Q: What surface does this binder cover on its target, a bacterial ketosteroid isomerase-like protein?

A: It covers one face of a helix, the neighbouring strands and nearby loops, using the two helices and short tail of its 71-residue chain. All structures and outcomes here are computed, not measured.

Q: The target sequence is: MSAEQNKAIVASFWQAFSTAKYDQALDHLDDQEFTWWIAGDKANFPLAGNRNKAEFAELLYGVADSCEDGITMTPSAWTVEGDRVAMEAESYAVVNGKVYNNLYHFLIVVKNGKIRQVKEYLDTTHASAVLC

The starting minibinder is: MTKEEREELRLIAMEALLAGMEELKEAKRELREAEASGSGNKEEIERLKRLIEELREDSDKLWEMVYLFSN

Predicted structure:
């Protein structure tokens, strides 16, 4: 698939994610070989680490429930080469009366029309303070 | 369109999206209260459900605008 097709798949995932269509978002993830990695020190940021598809789905529904309206993830810039889609993004949510507004870099690998790997980089201090 | 103009439109769309998500939050809260209280009017519950659907559709379109204007 072209770099533009890979970008469109990633954008479609984030649109579904951001509009609380979680089953549709999860359908973009490869069923066999999938890892979502979140940067951070797990001792200080419990959300950090690797998850397979089922583990990520559990995390997604849990975090979304805490936010009432889910988390809106909006792209600001893209760098795309082959199967690798890098996205600069910003999140917004209100969690237990606190504003969660973070900045991210995602590196996302798309293979055969499915997202196979996500590396999530973020301000773990802000995320820990609001989400944990 | 220039990069600067795209960024301005992206920020406007994002601001509208966030405002719409706040409206969605309030509509969901009202629905939960109406359903939980036992005093909720059936017509009011259906109105809130339709409003929530409309707000979700609007959010989807606003998110697409943010994407279209992203750099």
């Amino acid at each position: 698939m072209s770099a533009e097709q890979n970008k469109a798949i990633v954008a479609s995932f984030w649109q579904a994610f951001s509009t609380a269509k979680y089953d549709q978002a999860l359908d973009h993830l490869d069923d066999q070989e999938f890892t979502w990695w979140i940067a951070g020190d797990k001792a200080n940021f419990p959300l950090a680490g690797n998850r397979n598809k089922a583990e990520f789905a559990e995390l997604l529904y849990g975090v979304a429930d805490s936010c009432e309206d889910g988390i809106t993830m909006t792209p600001s810039a893209w760098t795309v080469e082959g199967d690798r889609v890098a996205m600069e993004a910003e999140s917004y949510a209100v969690v237990n009366g606190k504003v969660y507004n973070n900045l991210y870099h995602f590196l996302i690998v798309v293979k055969n029309g499915k997202i196979r790997q996500v590396k999530e980089y973020l301000d773990t201090t802000h995320a820990s303070a609001v989400l944990c | 369109m220039t990069k600067e103009e795209r960024e301005e439109l992206r920020l406007i769309a994002m601001e509208a999206l966030l405002a719409g998500m706040e409206e969605l939050k309030e509509a969901k809260r009202e629905l939960r209260e109406a359903e939980a209280s036992g005093s909720g009017n059936k017509e009011e519950i259906e109105r809130l459900k339709r409003l929530i659907e409309e707000l979700r559709e609007d959010s989807d379109k606003l998110w697409e605008m943010v994407y279209l204007f992203s750099n």

Does the binder edit K28R hurt or help binding?

A: It is predicted to hurt badly. Binder Lys28, in the first helix, forms a salt bridge with target Asp69 and hydrogen-bonds to the backbone of Glu68. With arginine, the candidate has no reliable placement, so keeping the charge is apparently not enough.

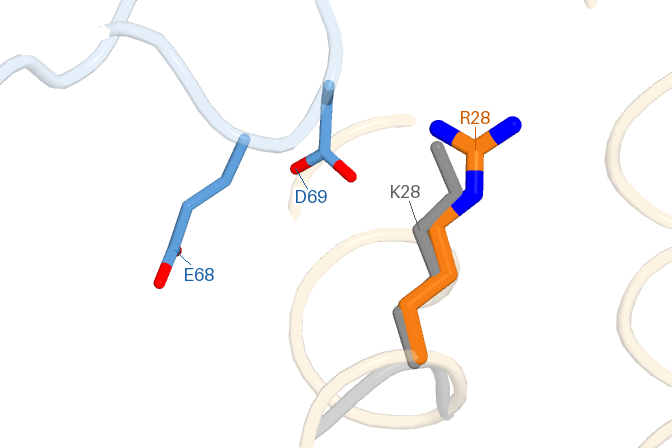
K28R laid onto the earlier pose near target Glu68 and Asp69, with the old side chain gray, the new one orange and target residues blue. Only one of the repeated predictions is pictured each time, with dashes for its possible hydrogen bonds; the text follows the consensus of the predictions, so the two can differ.

Q: If the binder carries Y67H, does binding get stronger?

A: No, predicted binding weakens sharply. Binder Tyr67, in the second helix, rests against target Lys7, Ala11, Pro75 and Trp78. Histidine leaves the docking uncertain, perhaps because its smaller, more polar ring covers this largely nonpolar patch poorly.

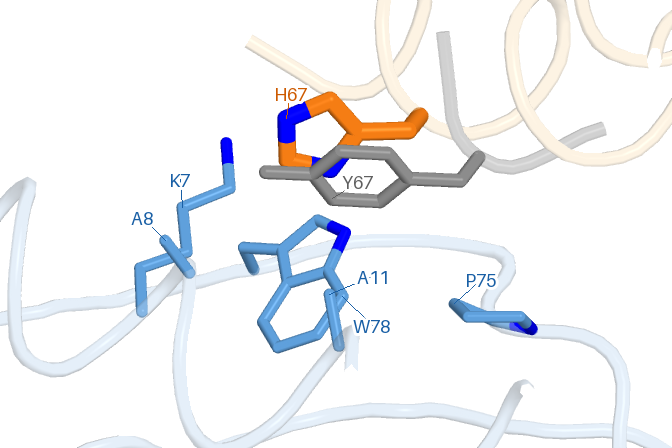
Y67H beside target Lys7, Ala11, Pro75 and Trp78.

Q: Is the effect of N71K on affinity positive, negative or null?

A: Strongly negative, as modelled. Asn71 ends the binder's tail and makes a backbone-to-backbone hydrogen bond with target Ser76. Lysine could in principle keep that bond, yet no convincing complex emerges, suggesting that its long side chain suits the site poorly.

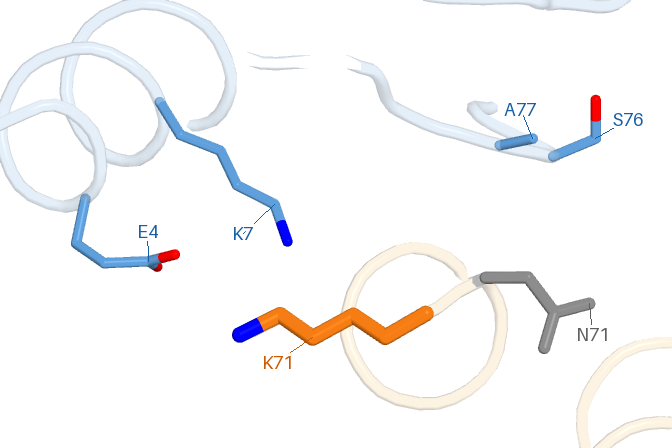
N71K laid onto the earlier pose near target Lys7, Ser76 and Ala77.

Q: Suppose L17P is present. Is this a poorer binder?

A: Yes, a far poorer one by prediction. Binder Leu17 touches target Thr72, while the proline candidate cannot be placed with confidence. Proline lacks a backbone amide hydrogen and probably disrupts the first helix.

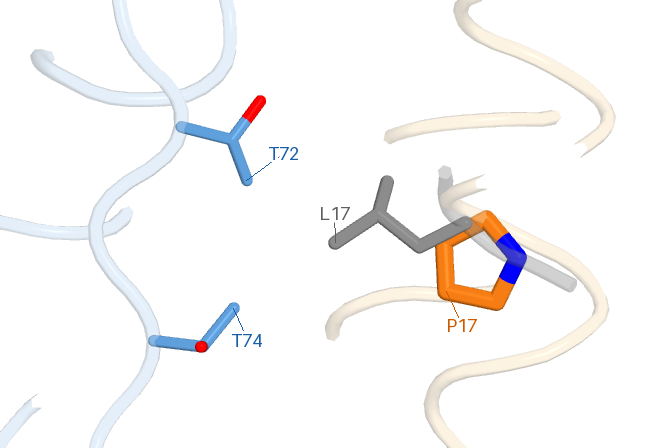
L17P laid onto the earlier pose near target Thr72 and Thr74.

Q: Does the binder bind better with N71L?

A: No, it is expected to bind much worse. Binder Asn71 pairs with the backbone of target Ser76, but leucine yields no dependable arrangement. A nonpolar side chain may be a poor match for this chain end.

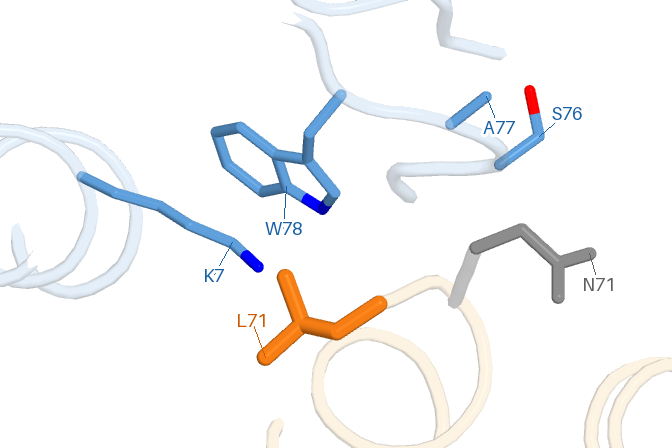
N71L laid onto the earlier pose near target Ser76, Ala77 and Trp78.

Q: Would you expect R56D to destabilise the complex?

A: No, the modelled complex is stabilised, and this candidate replaces the start as the incumbent. Binder Arg56, in the second helix, has no lasting target contact, whereas aspartate forms a salt bridge with target Lys21. Offering that lysine an opposite charge plausibly outweighs the loss of the bridge between binder Arg32 and target Glu68.

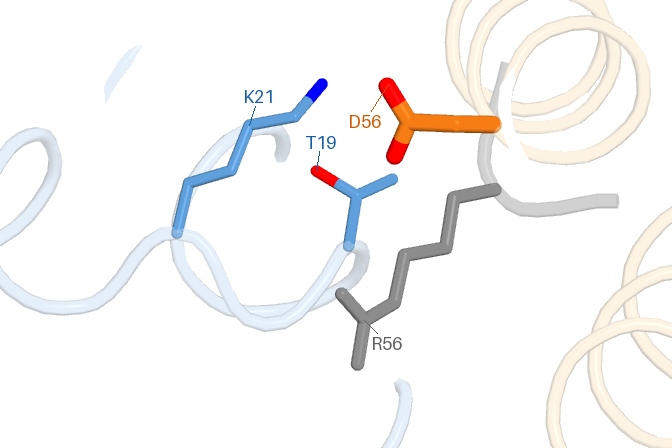
R56D beside target Thr19 and Lys21.

Q: With R56D carried forward, does S70L hurt or help?

A: It hurts predicted binding severely. Ser70, in the binder's tail, nestles against target Pro75 and Ser76 and hydrogen-bonds to Trp78. Leucine adds bulk and removes the hydroxyl, either of which could explain why its docking is unresolved.

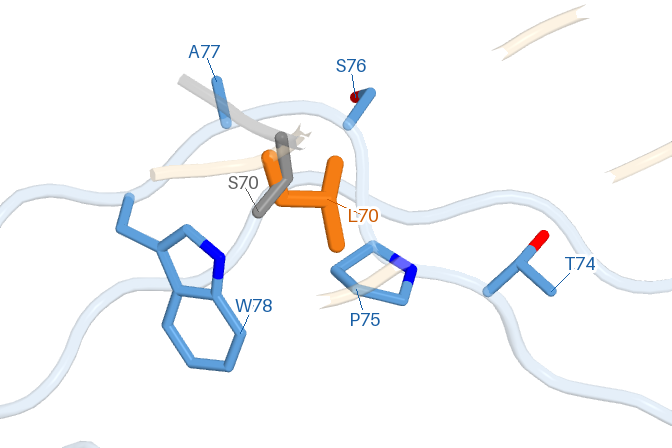
S70L laid onto the earlier pose near target Pro75, Ser76 and Trp78.

Q: If the binder carries R10H, does it hold on more strongly?

A: No, its computed hold is far weaker. Binder Arg10, in the first helix, hydrogen-bonds to the backbone of target Pro75 and lies against Ser76. Histidine gives no trustworthy complex, and is probably too short to reach that backbone.

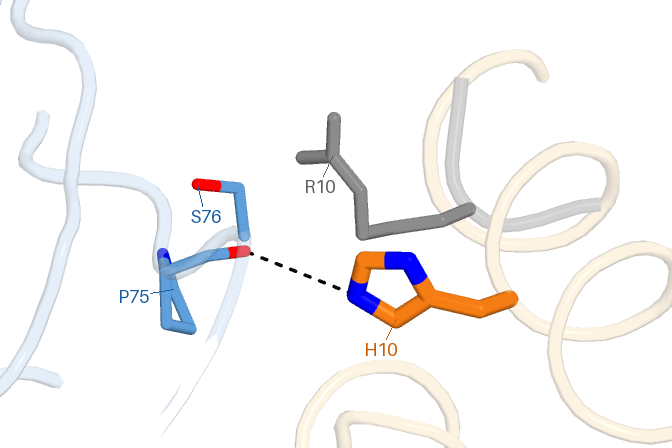
R10H beside target Pro75 and Ser76.

Q: Is the effect of N71Y positive, negative or null?

A: The predicted effect is heavily negative. The incumbent's Asn71 bonds to the backbone of target Ser76 and contacts Ala77, while tyrosine only grazes those residues and Trp78. Binder Arg10 and Asp60 also lose hydrogen bonds to target Pro75 and Gln15, and binder Asp56 loses its salt bridge. The large ring seems to unsettle the interface well beyond the tail.

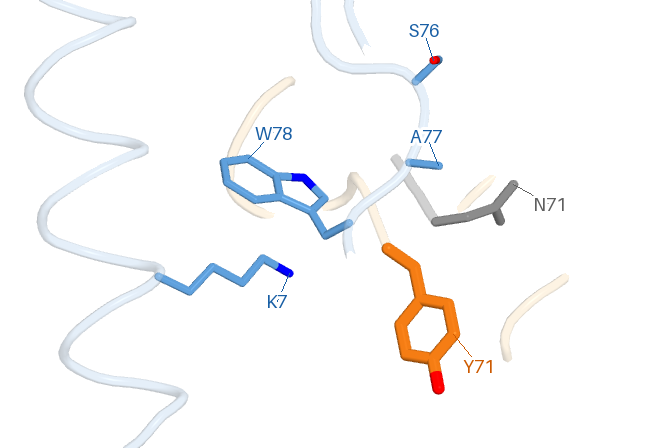
N71Y beside target Lys7, Ser76, Ala77 and Trp78.

Q: Suppose the edit is L18M. Does the binder become poorer?

A: No, it is predicted to be about as good, and the incumbent stays. Binder Leu18, in the first helix, contacts target Thr72 and Tyr92, while methionine keeps only Tyr92. Binder Glu64 gains a hydrogen bond to target Gln15, and binder Trp63 loses its packing against target Ser18. These changes may roughly cancel.

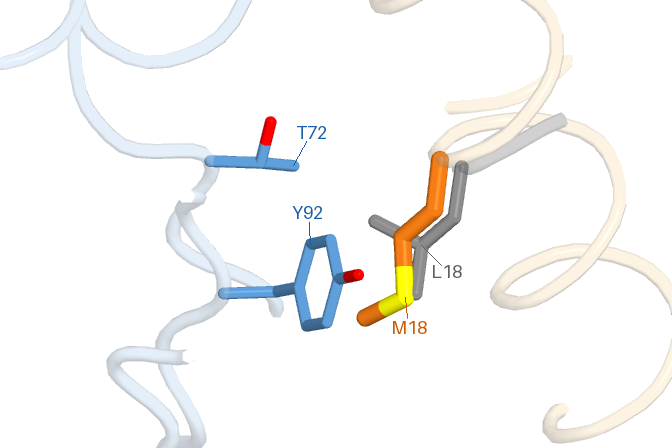
L18M beside target Thr72 and Tyr92.

Q: Is binding better with E64K?

A: No, modelled binding is about the same, so the edit is not kept. Binder Glu64, in the second helix, only brushes target Gln15, and lysine lies against it more fully. That neighbour is uncharged, which may be why either charge is tolerated.

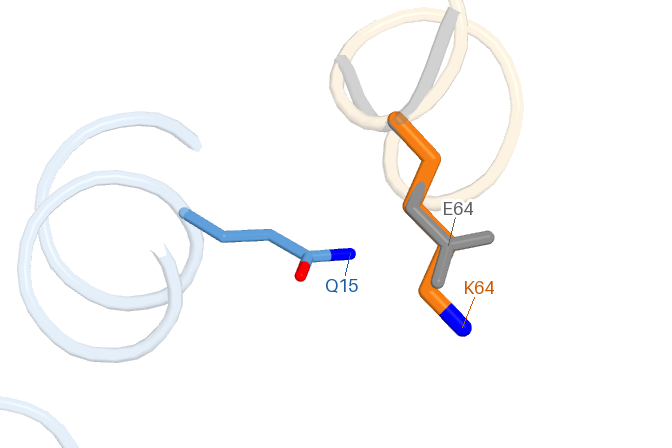
E64K beside target Gln15.

Q: Would you expect E64S to destabilise the complex?

A: Yes, a large destabilisation is predicted. The candidate has no clear placement, and the marginal contact of binder Glu64 with target Gln15 does not explain why. One possibility is that serine supports a helix less well than glutamate or lysine.

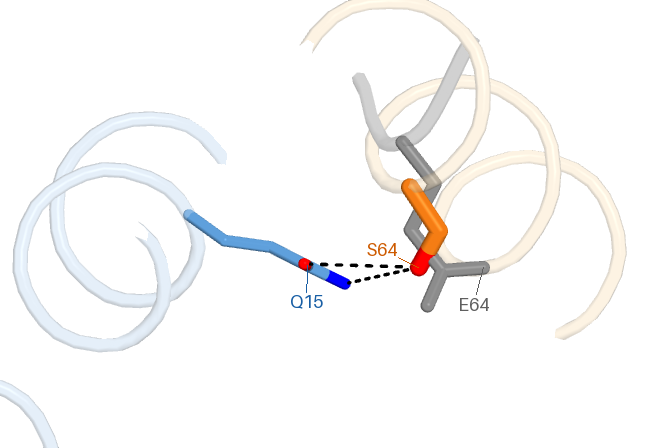
E64S beside target Gln15.

Q: Does Y67R hurt or help binding?

A: It is computed to hurt greatly. Binder Tyr67 covers target Lys7, Ala11, Pro75 and Trp78, and with arginine the binding mode is uncertain. Like histidine, arginine probably cannot replace the tyrosine's packing, and it would also bring positive charge near that lysine.

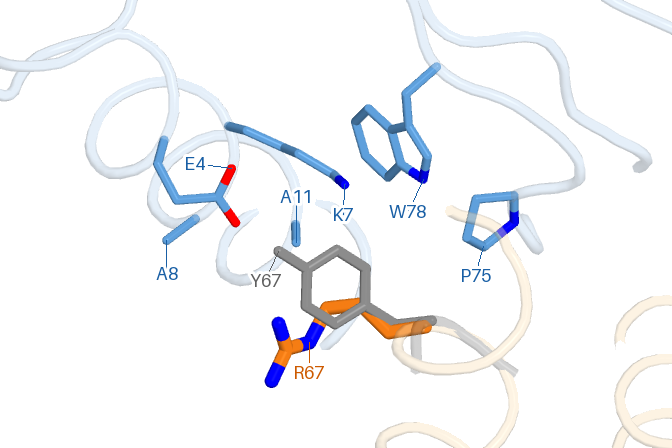
Y67R laid onto the earlier pose near target Lys7, Ala11, Pro75 and Trp78.

Q: If the binder carries K25L, does binding strengthen?

A: No, it is expected to weaken a great deal. The incumbent's Lys25, in the first helix, lies along target Glu68 and Asp69, forming a salt bridge with Glu68. Leucine offers this acidic loop no charge, which may be why no reliable complex appears.

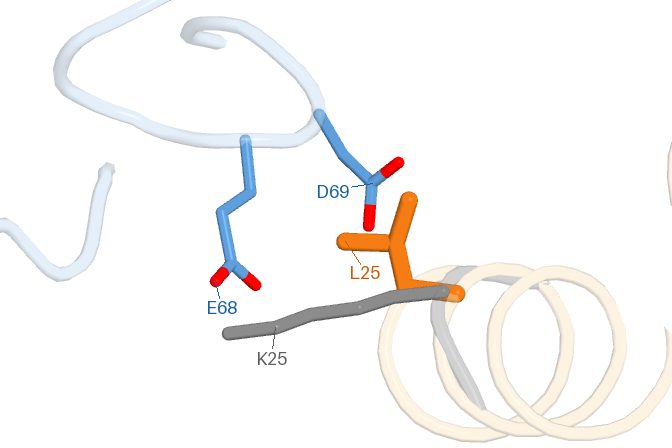
K25L laid onto the earlier pose near target Glu68 and Asp69.

Q: Is D56L positive, negative or null for affinity?

A: Strongly negative in the prediction. Binder Asp56 pairs with target Lys21, whereas leucine finds no steady partner and the binder shifts. Its Trp63 picks up target Thr19 and Thr72, but its Arg10, Met14 and Leu18 lose their packing against target Ser76, Glu90 and Tyr92, respectively. Binder Arg6 also comes close to the like-charged target Lys7. The salt bridge may help position this incumbent.

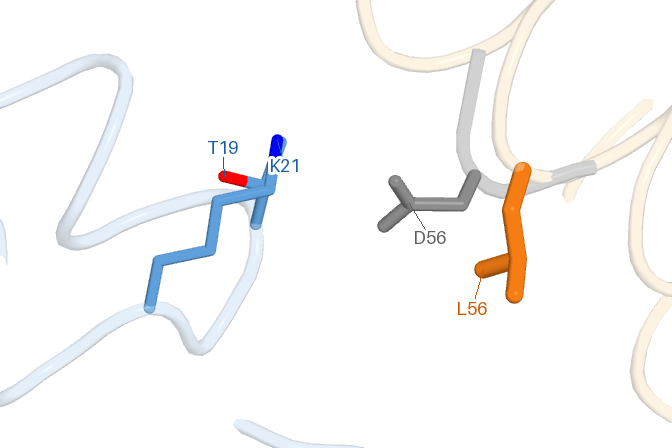
D56L beside target Thr19 and Lys21.

Q: Suppose S70T is present. Is the candidate a poorer binder?

A: Yes, much poorer as modelled. Threonine touches target Pro75, Ser76, Ala77 and Trp78, but lacks the serine's hydrogen bond to Trp78. Binder Trp63 and Tyr67 gain contacts, while binder Arg10, Met14 and Leu18 lose packing against the target's strands. Together with S70L, this suggests that even an extra methyl group is too much here.

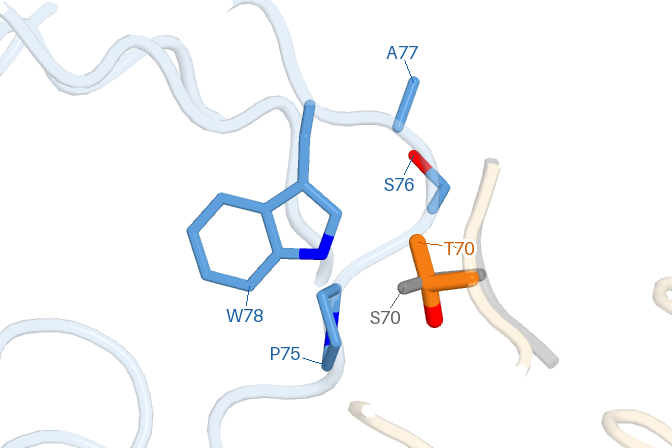
S70T beside target Pro75, Ser76, Ala77 and Trp78.

Q: Does the binder bind better with L17F?

A: Yes, predicted binding improves, and this candidate becomes the incumbent. In the previous incumbent, Leu17 only skims target Thr74, whereas phenylalanine reaches Ser18, Thr72 and Thr74. The larger ring appears to fill space between the target's helix and strand, although binder Trp63 gives up its packing against target Ser18.

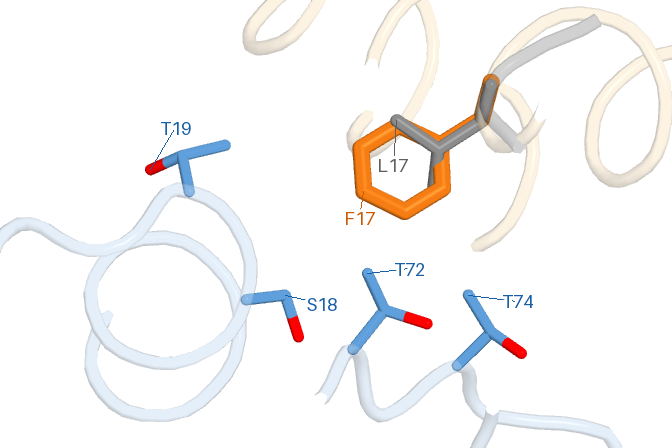
L17F beside target Ser18, Thr19, Thr72 and Thr74.

Q: With R56D and L17F in place, would you expect N71D to destabilise the complex?

A: No, computed stability stays about the same, and the incumbent stands. Like binder Asn71, aspartate makes backbone hydrogen bonds with target Ser76 and Trp78 and touches Ala77. Binder Phe17 also gains contact with target Thr19. Unlike lysine, leucine or tyrosine, aspartate keeps asparagine's compact, polar shape, which probably preserves the backbone pairing.

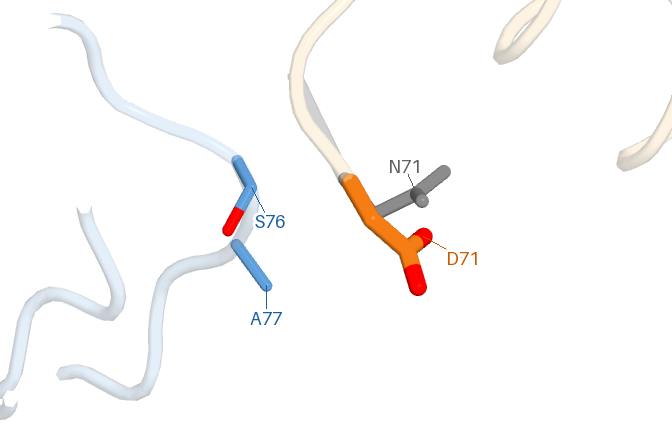
N71D beside target Ser76 and Ala77.

Q: Which candidate ranks best overall?

A: The one carrying L17F and R56D. It is predicted to bind far better than the start, with a confidently modelled interface.

Its sequence is: MTKEEREELRLIAMEAFLAGMEELKEAKRELREAEASGSGNKEEIERLKRLIEELDEDSDKLWEMVYLFSN

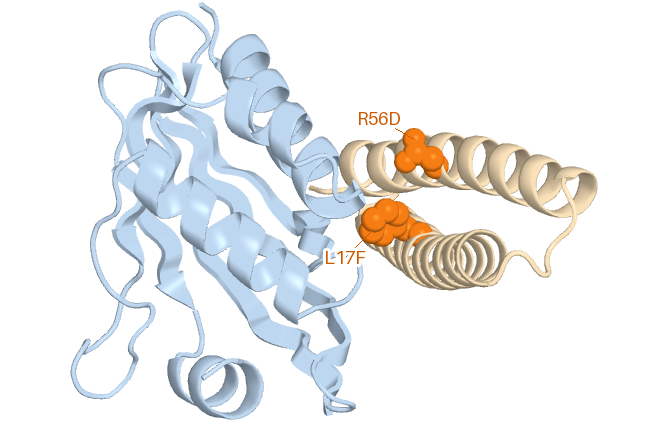
The whole final complex, with the target pale blue, the binder pale orange and the side chains changed by L17F and R56D as orange spheres.

Q: What does this target want from a binder?

A: The predictions favor large aromatic side chains where the target's helix meets its strand. Binder Phe17 spans target Ser18, Thr72 and Thr74, and binder Tyr67 covers target Lys7, Ala11 and Trp78. Binder Trp63 lies against target Ala11, Trp14, Gln15 and Pro75, with hydrogen bonds to Ser18 and the Met73 backbone, though no edit tests it. Binder Met14, Leu18, Met21 and Val66 add nonpolar packing, and methionine serves about as well at position 18.

At the target's loops they favor complementary charge: binder Asp56 and Asp60 face target Lys21, while binder Lys25, Lys28 and Arg32 face target Glu68 and Asp69. Along the target strand from Pro75 to Trp78, they favor hydrogen bonds from the binder's long Arg10, its small Ser70 and the backbone of a compact asparagine or aspartate at 71.

In the binder, the predictions argue against proline at 17, histidine at 10, histidine or arginine at 67, leucine at 25 or 56, extra bulk at 70, and long or nonpolar side chains at 71. Position 64 accepts glutamate or lysine but not serine. Even the conservative K28R and S70T fare badly, so a side chain's exact shape seems to matter alongside its chemical class.